The surface this binder covers is a largely hydrophobic patch, where a helix bearing two acidic side chains lies beside an extended loop and parts of nearby strands. It belongs to an ApeI dehydratase-like domain-containing protein from Gammaproteobacteria, and the sequence shown may be just one domain of it.

Target: MNPAAHATVLRIAANHPSLPGHFPGQPIVPGVVLIDCVLQEAERWLQRPVHVLALPNAKFTAPLLPDQAAELQLKLDADELRFTLSRDGAALAQGLFRIAPMGNAAA

The binder is a nanobody, numbered straight along its chain rather than by an antibody scheme.

Starting design: QVQLVESGGGLVQPGRSLRLSCAASGYTYDIAFMAWYRQAPGKQRELVASIIGGRPAYYADSVKGRFTISRDNGKNTVYLQMNSLKPEDTAVYYCNVDSEDYWGQGTQVTVSS

Predicted structure:
């Protein structure tokens, strides 16, 4: 039983395996790493695998540095999983995933 | 201008293999989502396999264990290795990246005796 919305804190450690391999010497968390972390948190929240069918949009408006805390908000409406990522009230990223329906295996 | 070009389709016998490629151009950033879809005559387009971020690939149940999606690091190219092909895999295969607005013309895969 999952609520329609979820809020948590997201922090990507400076030693995250993806950081040195993508942008050596660059302090910014890449957008693809952010998306990966967002989806991991969604799976924790929903307590099931999340299978992304489409990414209609994603927008990255400000950088997140390693070890900085950011507020992640997730909202699920039918097959649309929305996320917003903010820090100190300022938007960092937002987007929409279209995900596989939950009920097809359970019925 | 974003362009997607699929290749690698063909006519093969059941049990054989094909490898599809999709080259994406016109992008100025690292693509996060890459996927293969297929559409058989008279059916809706369905997701076959996808990669998003650094996560393990997703596969439709009908192809799990037979198909493998992969991508080149540092390139905007996605592949679909299709093993143990069956007649029900017959379809036009399309790639899609980051946006529902951009699709290639597709590549025909026909599995028939």

The target's helical part runs from G31 to E43, the extended loop runs from V50 to P56, and the strands contribute F60 and F97. All structures and effects described here come from a structural model, so they are plausible predictions that no experiment has checked.

Each step makes one or more substitutions in the binder and is compared with the baseline, the best design up to that point. The first baseline is the starting design, which the model cannot place reliably on the target.

What happens when the binder's CDR2 takes I52L, G53S and Y58R?

These substitutions reshape a hydrophobic side chain, give a glycine a hydroxyl group and trade a ring for a positive charge. None of the old residues has a dependable contact. Predicted affinity decreases, and the variant's position is also uncertain, so contacts offer no explanation.

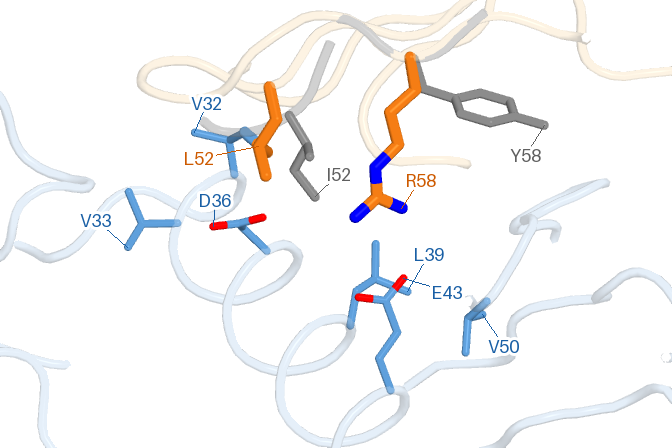
I52L and Y58R near target V32, D36, L39 and E43, with the old binder laid onto the new pose, old side chains gray, new ones orange and target residues blue. These views use one predicted model apiece and draw its polar contacts as dashes; the text counts only contacts that most of the models share.

How does the design respond to I31M and F33Y in CDR1, with S99G in CDR3?

The old residues have no known partners on the target. Computed binding goes down. A more flexible side chain at 31, an extra hydroxyl at 33 and a freer backbone at 99 together leave the binder without a settled position.

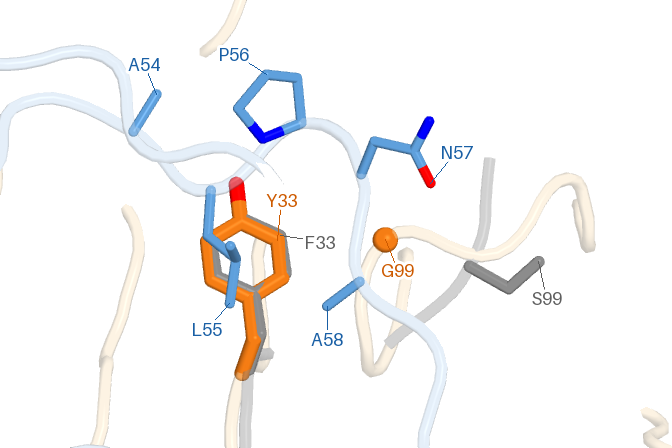
F33Y and S99G near the target stretch A54 to A58, with the old binder laid onto the new pose.

What about D30E and F33D in CDR1, plus G53A in CDR2?

This step lengthens one acid, puts another in place of an aromatic ring and adds a methyl group, again at positions with no established contacts. The variant is predicted to bind worse. Its placement stays doubtful, and no single substitution can be blamed.

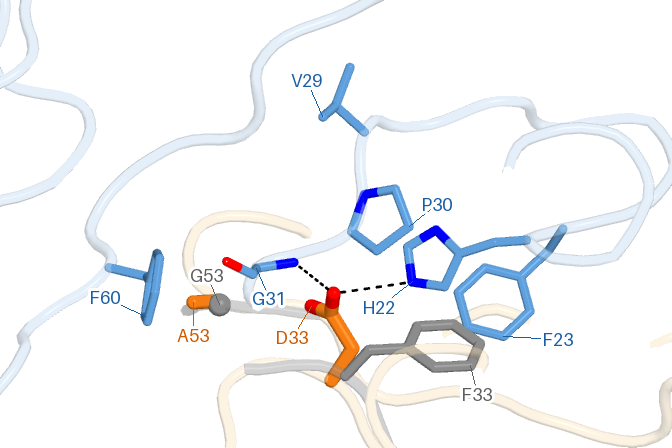
F33D and G53A near target H22, F23, P30 and F60, with the old binder laid onto the new pose.

What do I52Y and R55K in CDR2 do alongside S99H in CDR3?

Two rings come in, and one basic residue replaces another, with no trustworthy earlier contacts for comparison. The set is expected to reduce affinity. No clear binding mode emerges to show why.

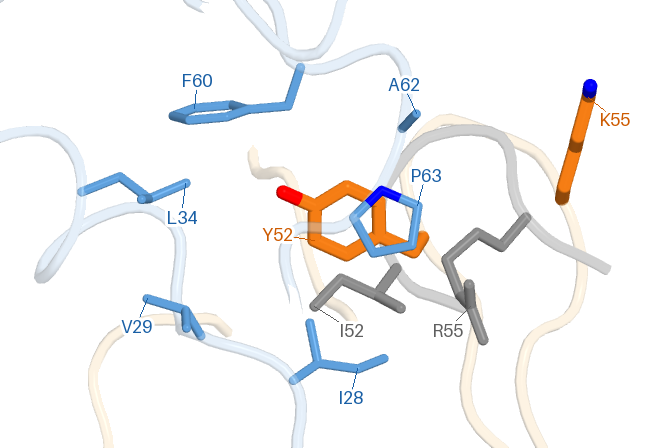
I52Y and R55K near target I28, V29, L34 and F60, with the old binder laid onto the new pose.

How do I52L and A57S in CDR2 fare with D98E in CDR3?

All are conservative substitutions of residues whose partners are still undefined. Predicted affinity falls, and the model remains unsure where the binder sits. The starting design stays the baseline.

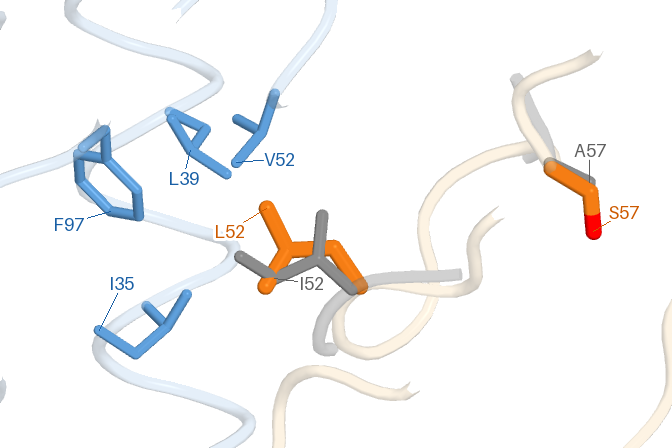
I52L and A57S, with target I35, L39, V52 and F97.

What follows from A32L in CDR1 and S99T in CDR3?

Both old side chains are small, and neither has a reliable contact. Computed binding goes up sharply, and this variant becomes the baseline.

The binder now has a defined position. Its L32 rests against the target's V32, L55 and F60, while its T99 only grazes the target's L55 and P56. Leucine can fill space between hydrophobic side chains that alanine is too short to reach, so it is the likelier source of the gain, although this step does not separate the two substitutions.

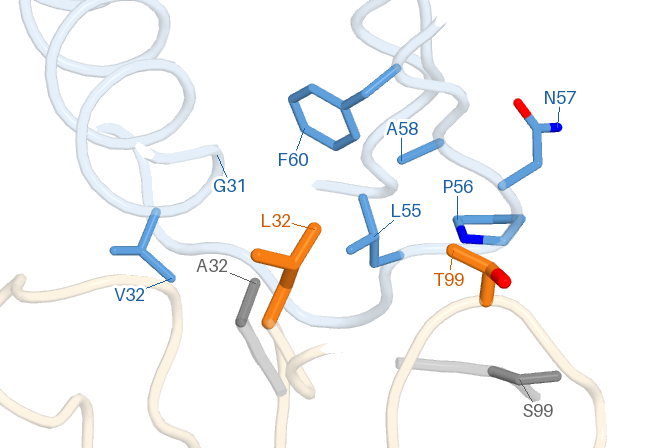
A32L and S99T, with target V32, L55, P56 and F60.

What is the effect of F33V, G53N and D98L, one in each CDR?

The binder's F33 lies along the target loop from V52 to L55. Its G53 sits close to target V32 and D36, and its D98 brushes target L55. The variant is predicted to bind far worse and can no longer be placed with confidence. Losing the broad ring or crowding the helix could each account for this, but their effects are mixed here with that of D98L.

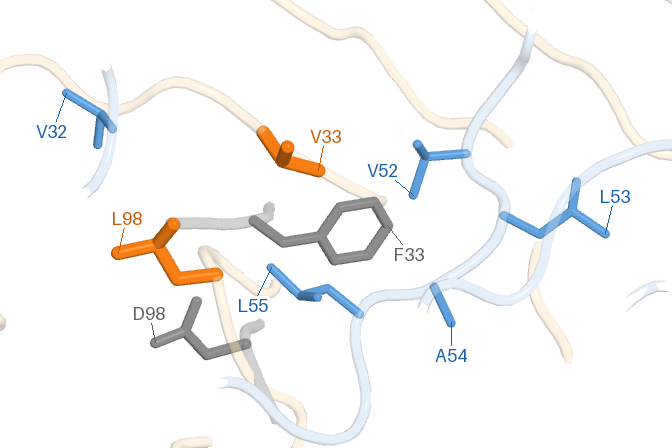
F33V and D98L, with target V32 and the loop from V52 to L55.

What does T99G in CDR3 do on its own?

The threonine makes only glancing contact with target L55 and P56. Predicted affinity increases, and G99 is carried forward.

The glycine's backbone forms a hydrogen bond with the backbone of target L55. Next to it, binder E100 gains a backbone-to-backbone hydrogen bond with target P56, and binder D98 settles against target L55. Removing a branched side chain probably lets CDR3 lie closer to the target loop.

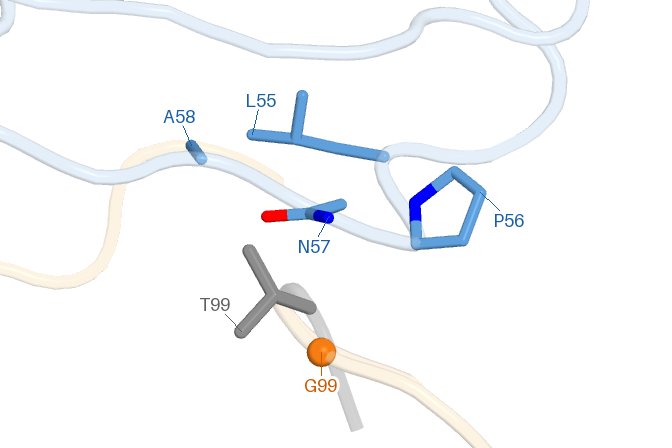
T99G, with target L55, P56, N57 and A58.

How does the baseline take G54H in CDR2 with D98N in CDR3?

Binder G54 hydrogen-bonds through its backbone to target D36, and binder D98 leans on target L55. The pair is expected to reduce affinity.

The histidine keeps the backbone bond, presses against D36 and adds a hydrogen bond of its own. However, N98 only skims target L55, and binder E100 loses its bond to target P56. The loosening of CDR3 may outweigh what is gained at the helix.

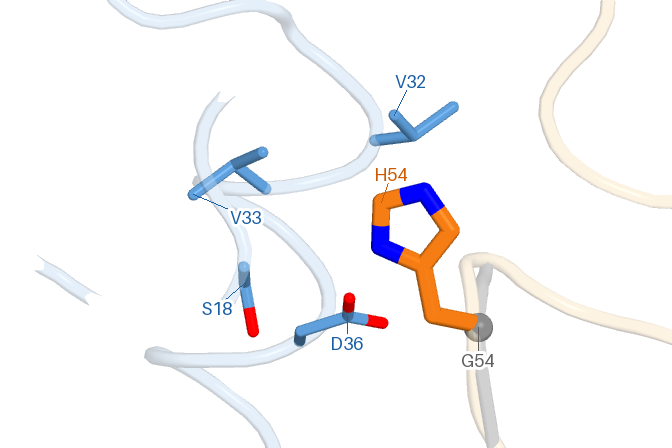
G54H, with target S18, V32, V33 and D36.

And if D98N is paired with D30E in CDR1?

Binder D30 has no consistent contact, while D98 rests on target L55. Computed binding goes down steeply.

E30 just reaches target V32, N98 lies against target L55 with a backbone-to-backbone hydrogen bond, and binder R55 meets target D36. Yet binder G99 loses its bond to target L55, and binder Y37 and Y58 both let go of target L53. The binder appears to shift, giving up part of its hold on the loop.

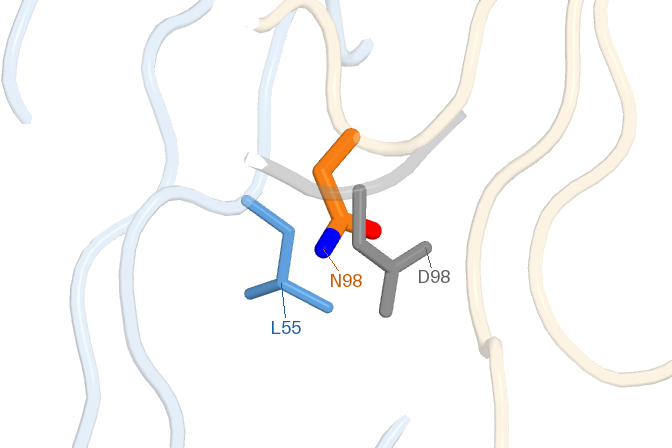
D98N beside target L55, with the old binder laid onto the new pose.

What comes of D30S, G54R and G99F, spread over the three CDRs?

D30 has no regular partner, but the backbones of G54 and G99 bond to target D36 and L55 respectively. Predicted affinity decreases greatly.

S30 finds no partner either, and R54 keeps only the backbone bond, with no salt bridge to D36. F99 lies against target N57 and A58 in place of the bond to L55. Binder L32 also leaves target I35, and binder D98 leaves target L55. The added bulk may unseat the binder, though the contributions cannot be separated.

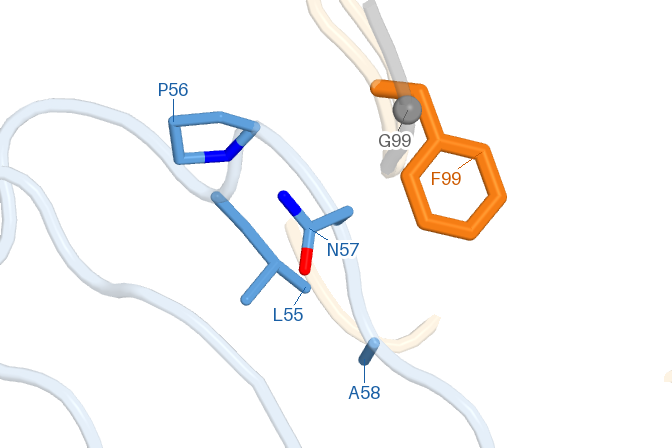
G99F, with the target stretch L55 to A58.

What if T28I in CDR1 accompanies D30E and D98N?

Neither T28 nor D30 touches the target consistently, and D98 sits against target L55. This variant is predicted to bind better, and all three substitutions pass into the baseline.

E30 now lies against target G31 and V32 and hydrogen-bonds to their backbone. These residues begin the helix, where exposed amide groups typically welcome a carboxylate. That gain seems to offset several losses: N98 only brushes target L55, binder L32 leaves target I35 and L55, and binder G99 loses its backbone bond.

The same pair without T28I lowers computed binding sharply, so the isoleucine matters in this combination. It makes no steady contact, and any influence on the shape of CDR1 is conjecture.

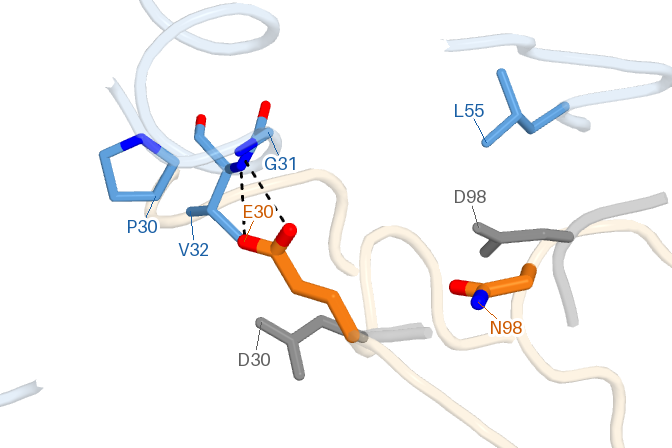
D30E and D98N, with target P30, G31, V32 and L55.

What does G53N in CDR2 do by itself?

The glycine sits just within reach of V32, I35 and D36 on the target helix. The substitution is expected to reduce affinity severely, and the binder loses its defined position. There is probably too little room for a side chain here, or CDR2 may need a backbone shape that glycine adopts most easily.

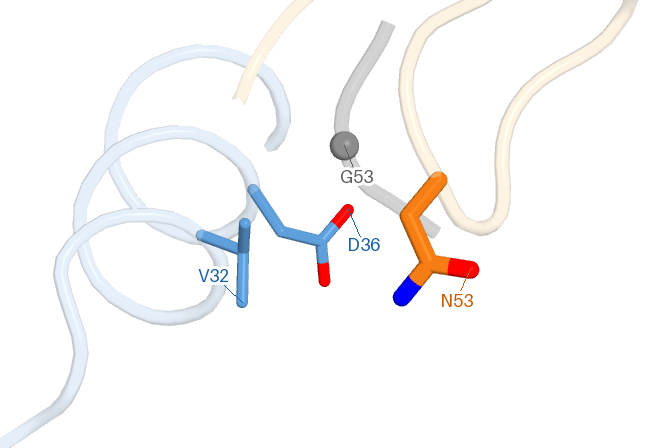
G53N, with target V32 and D36.

How does CDR2 respond to G53E, R55V and Y58H together?

Binder G53 is close to the helix, and binder Y58 lies against target H51 and L53. Binder R55 runs along target L39, forms a salt bridge with E43 and hydrogen-bonds to the backbone of V50. Computed binding drops a long way, and no reliable placement remains. An acid brought near target D36, a lost positive charge and a smaller ring could all contribute.

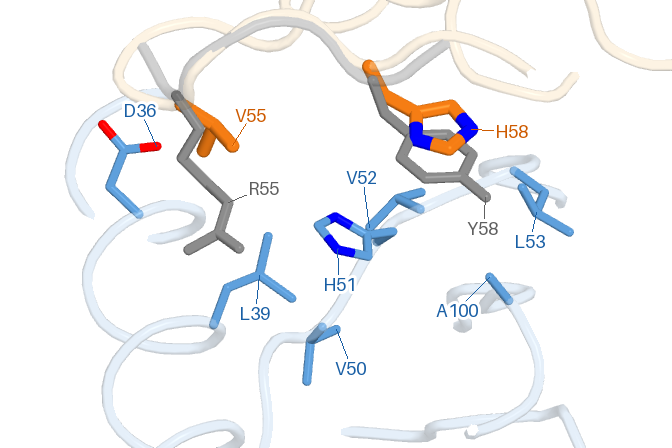
R55V and Y58H, with target D36, L39 and V50 to L53, and the variant laid onto the earlier design's pose.

What about F33V in CDR1 as the only substitution?

The phenylalanine covers target V52, L53, A54 and L55. With valine, the design is predicted to bind much worse, and its position becomes uncertain. Valine is hydrophobic too, which suggests that this stretch of loop calls for the reach and flat face of the ring.

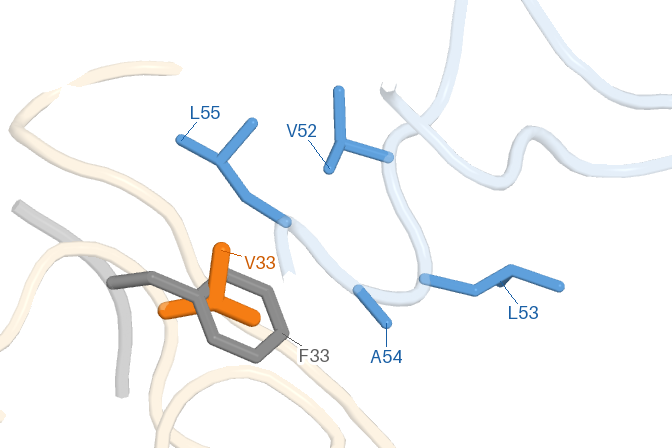
F33V, with target V52, L53, A54 and L55.

Where do E30S in CDR1 and N98E and G99F in CDR3 leave the design?

E30 is hydrogen-bonded to the start of the target helix, whereas N98 lightly touches target L55 and G99 grazes L55 and P56. Predicted affinity decreases by a wide margin.

E98 and binder L32 both gain contact with target L55, and F99 bonds to it backbone to backbone, so that bond does not require glycine. S30, however, has no steady contact. Losing the hold on the helix is a plausible cause, although the CDR3 substitutions may share the blame.

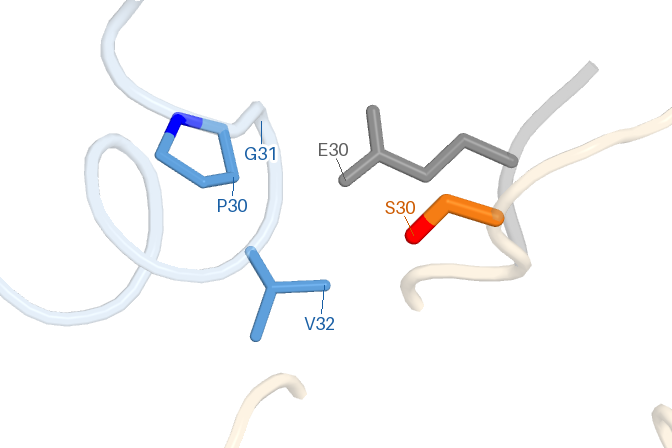
E30S, with target P30, G31 and V32.

What is the effect of R55S alone in CDR2?

The arginine links target L39, E43 and the backbone of V50. Computed binding goes down heavily, and the model can no longer settle on a placement. Arginine offers a long stem for the leucine and a charged, hydrogen-bonding tip for the other two. Serine, like the valine tried earlier, is uncharged and presumably too short to do these jobs.

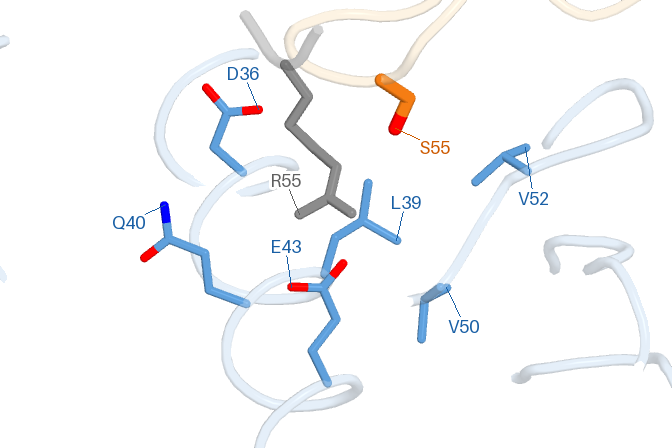
R55S, with target D36, L39, E43 and V50.

What happens with E30D, which restores the original residue in CDR1?

The glutamate rests on target G31 and V32 and bonds to their backbone. The reversal is expected to reduce affinity. Aspartate only grazes G31 and makes neither bond. The charge is the same, so the likely difference is reach, since aspartate is one methylene shorter.

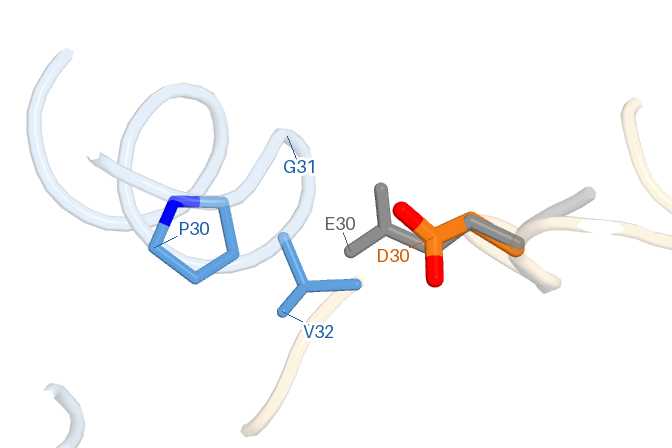
E30D, with target P30, G31 and V32.

How do the neighboring CDR1 substitutions L32S and F33M fare?

Binder L32 nestles against target G31, V32 and F60, and binder F33 spans the target loop from V52 to L55. The variant is predicted to bind far worse, with no dependable position. A small polar residue and a flexible chain probably cover this hydrophobic surface poorly, though neither substitution is tested alone.

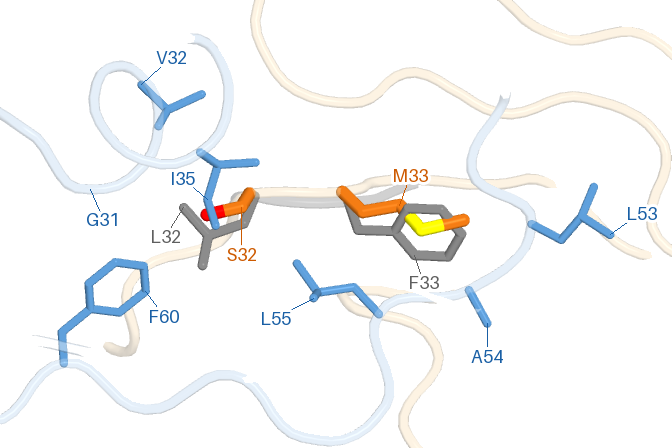
L32S and F33M, with target G31, V32, F60 and L53 to L55.

Which design comes out best?

It carries T28I, D30E, A32L, D98N and S99G relative to the start. Its predicted affinity is far higher, and the model has moderate confidence in its interface.

Final design: QVQLVESGGGLVQPGRSLRLSCAASGYIYEILFMAWYRQAPGKQRELVASIIGGRPAYYADSVKGRFTISRDNGKNTVYLQMNSLKPEDTAVYYCNVNGEDYWGQGTQVTVSS

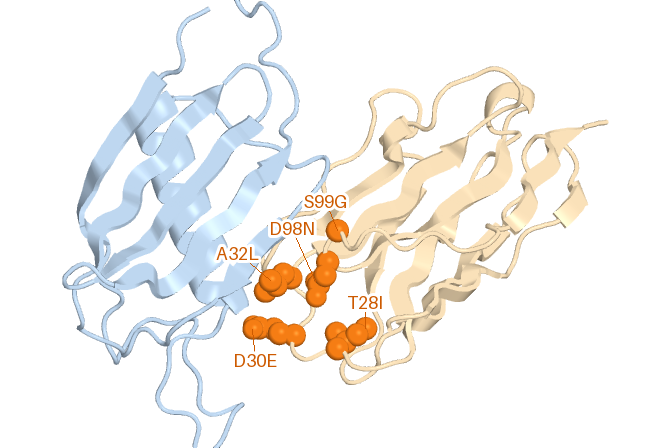
The whole final complex, with the target pale blue, the binder pale orange and the side chains that differ from the start as orange spheres.

What does this target want from a binder?

The predictions favor holding the helix and the extended loop at once. In CDR1, they favor a glutamate at 30, long enough to reach the backbone of target G31 and V32, a leucine at 32 against target V32 and F60, and a phenylalanine at 33 across the loop. In CDR2, they favor glycine at 53 beside the helix, and arginine at 55 to join target L39, E43 and V50.

Other binder residues complete the modelled interface without having been tested singly. I52 sits among target I35, L39, V52 and F97, and the backbone of G54 bonds to target D36. Y37 and S50 hydrogen-bond to the loop's backbone, while L47 and Y58 lie against target L53. CDR3 touches lightly, with glycine preferred to threonine at 99, and I28 helps in combination for reasons the contacts do not reveal.

The predictions argue against shortening the side chains at binder positions 30, 33 and 55, or adding one at 53. Bulky residues at 54 and 99 also look unpromising, though they appear only alongside other substitutions. A new contact is worth little if the binder gives up its hold elsewhere to make it.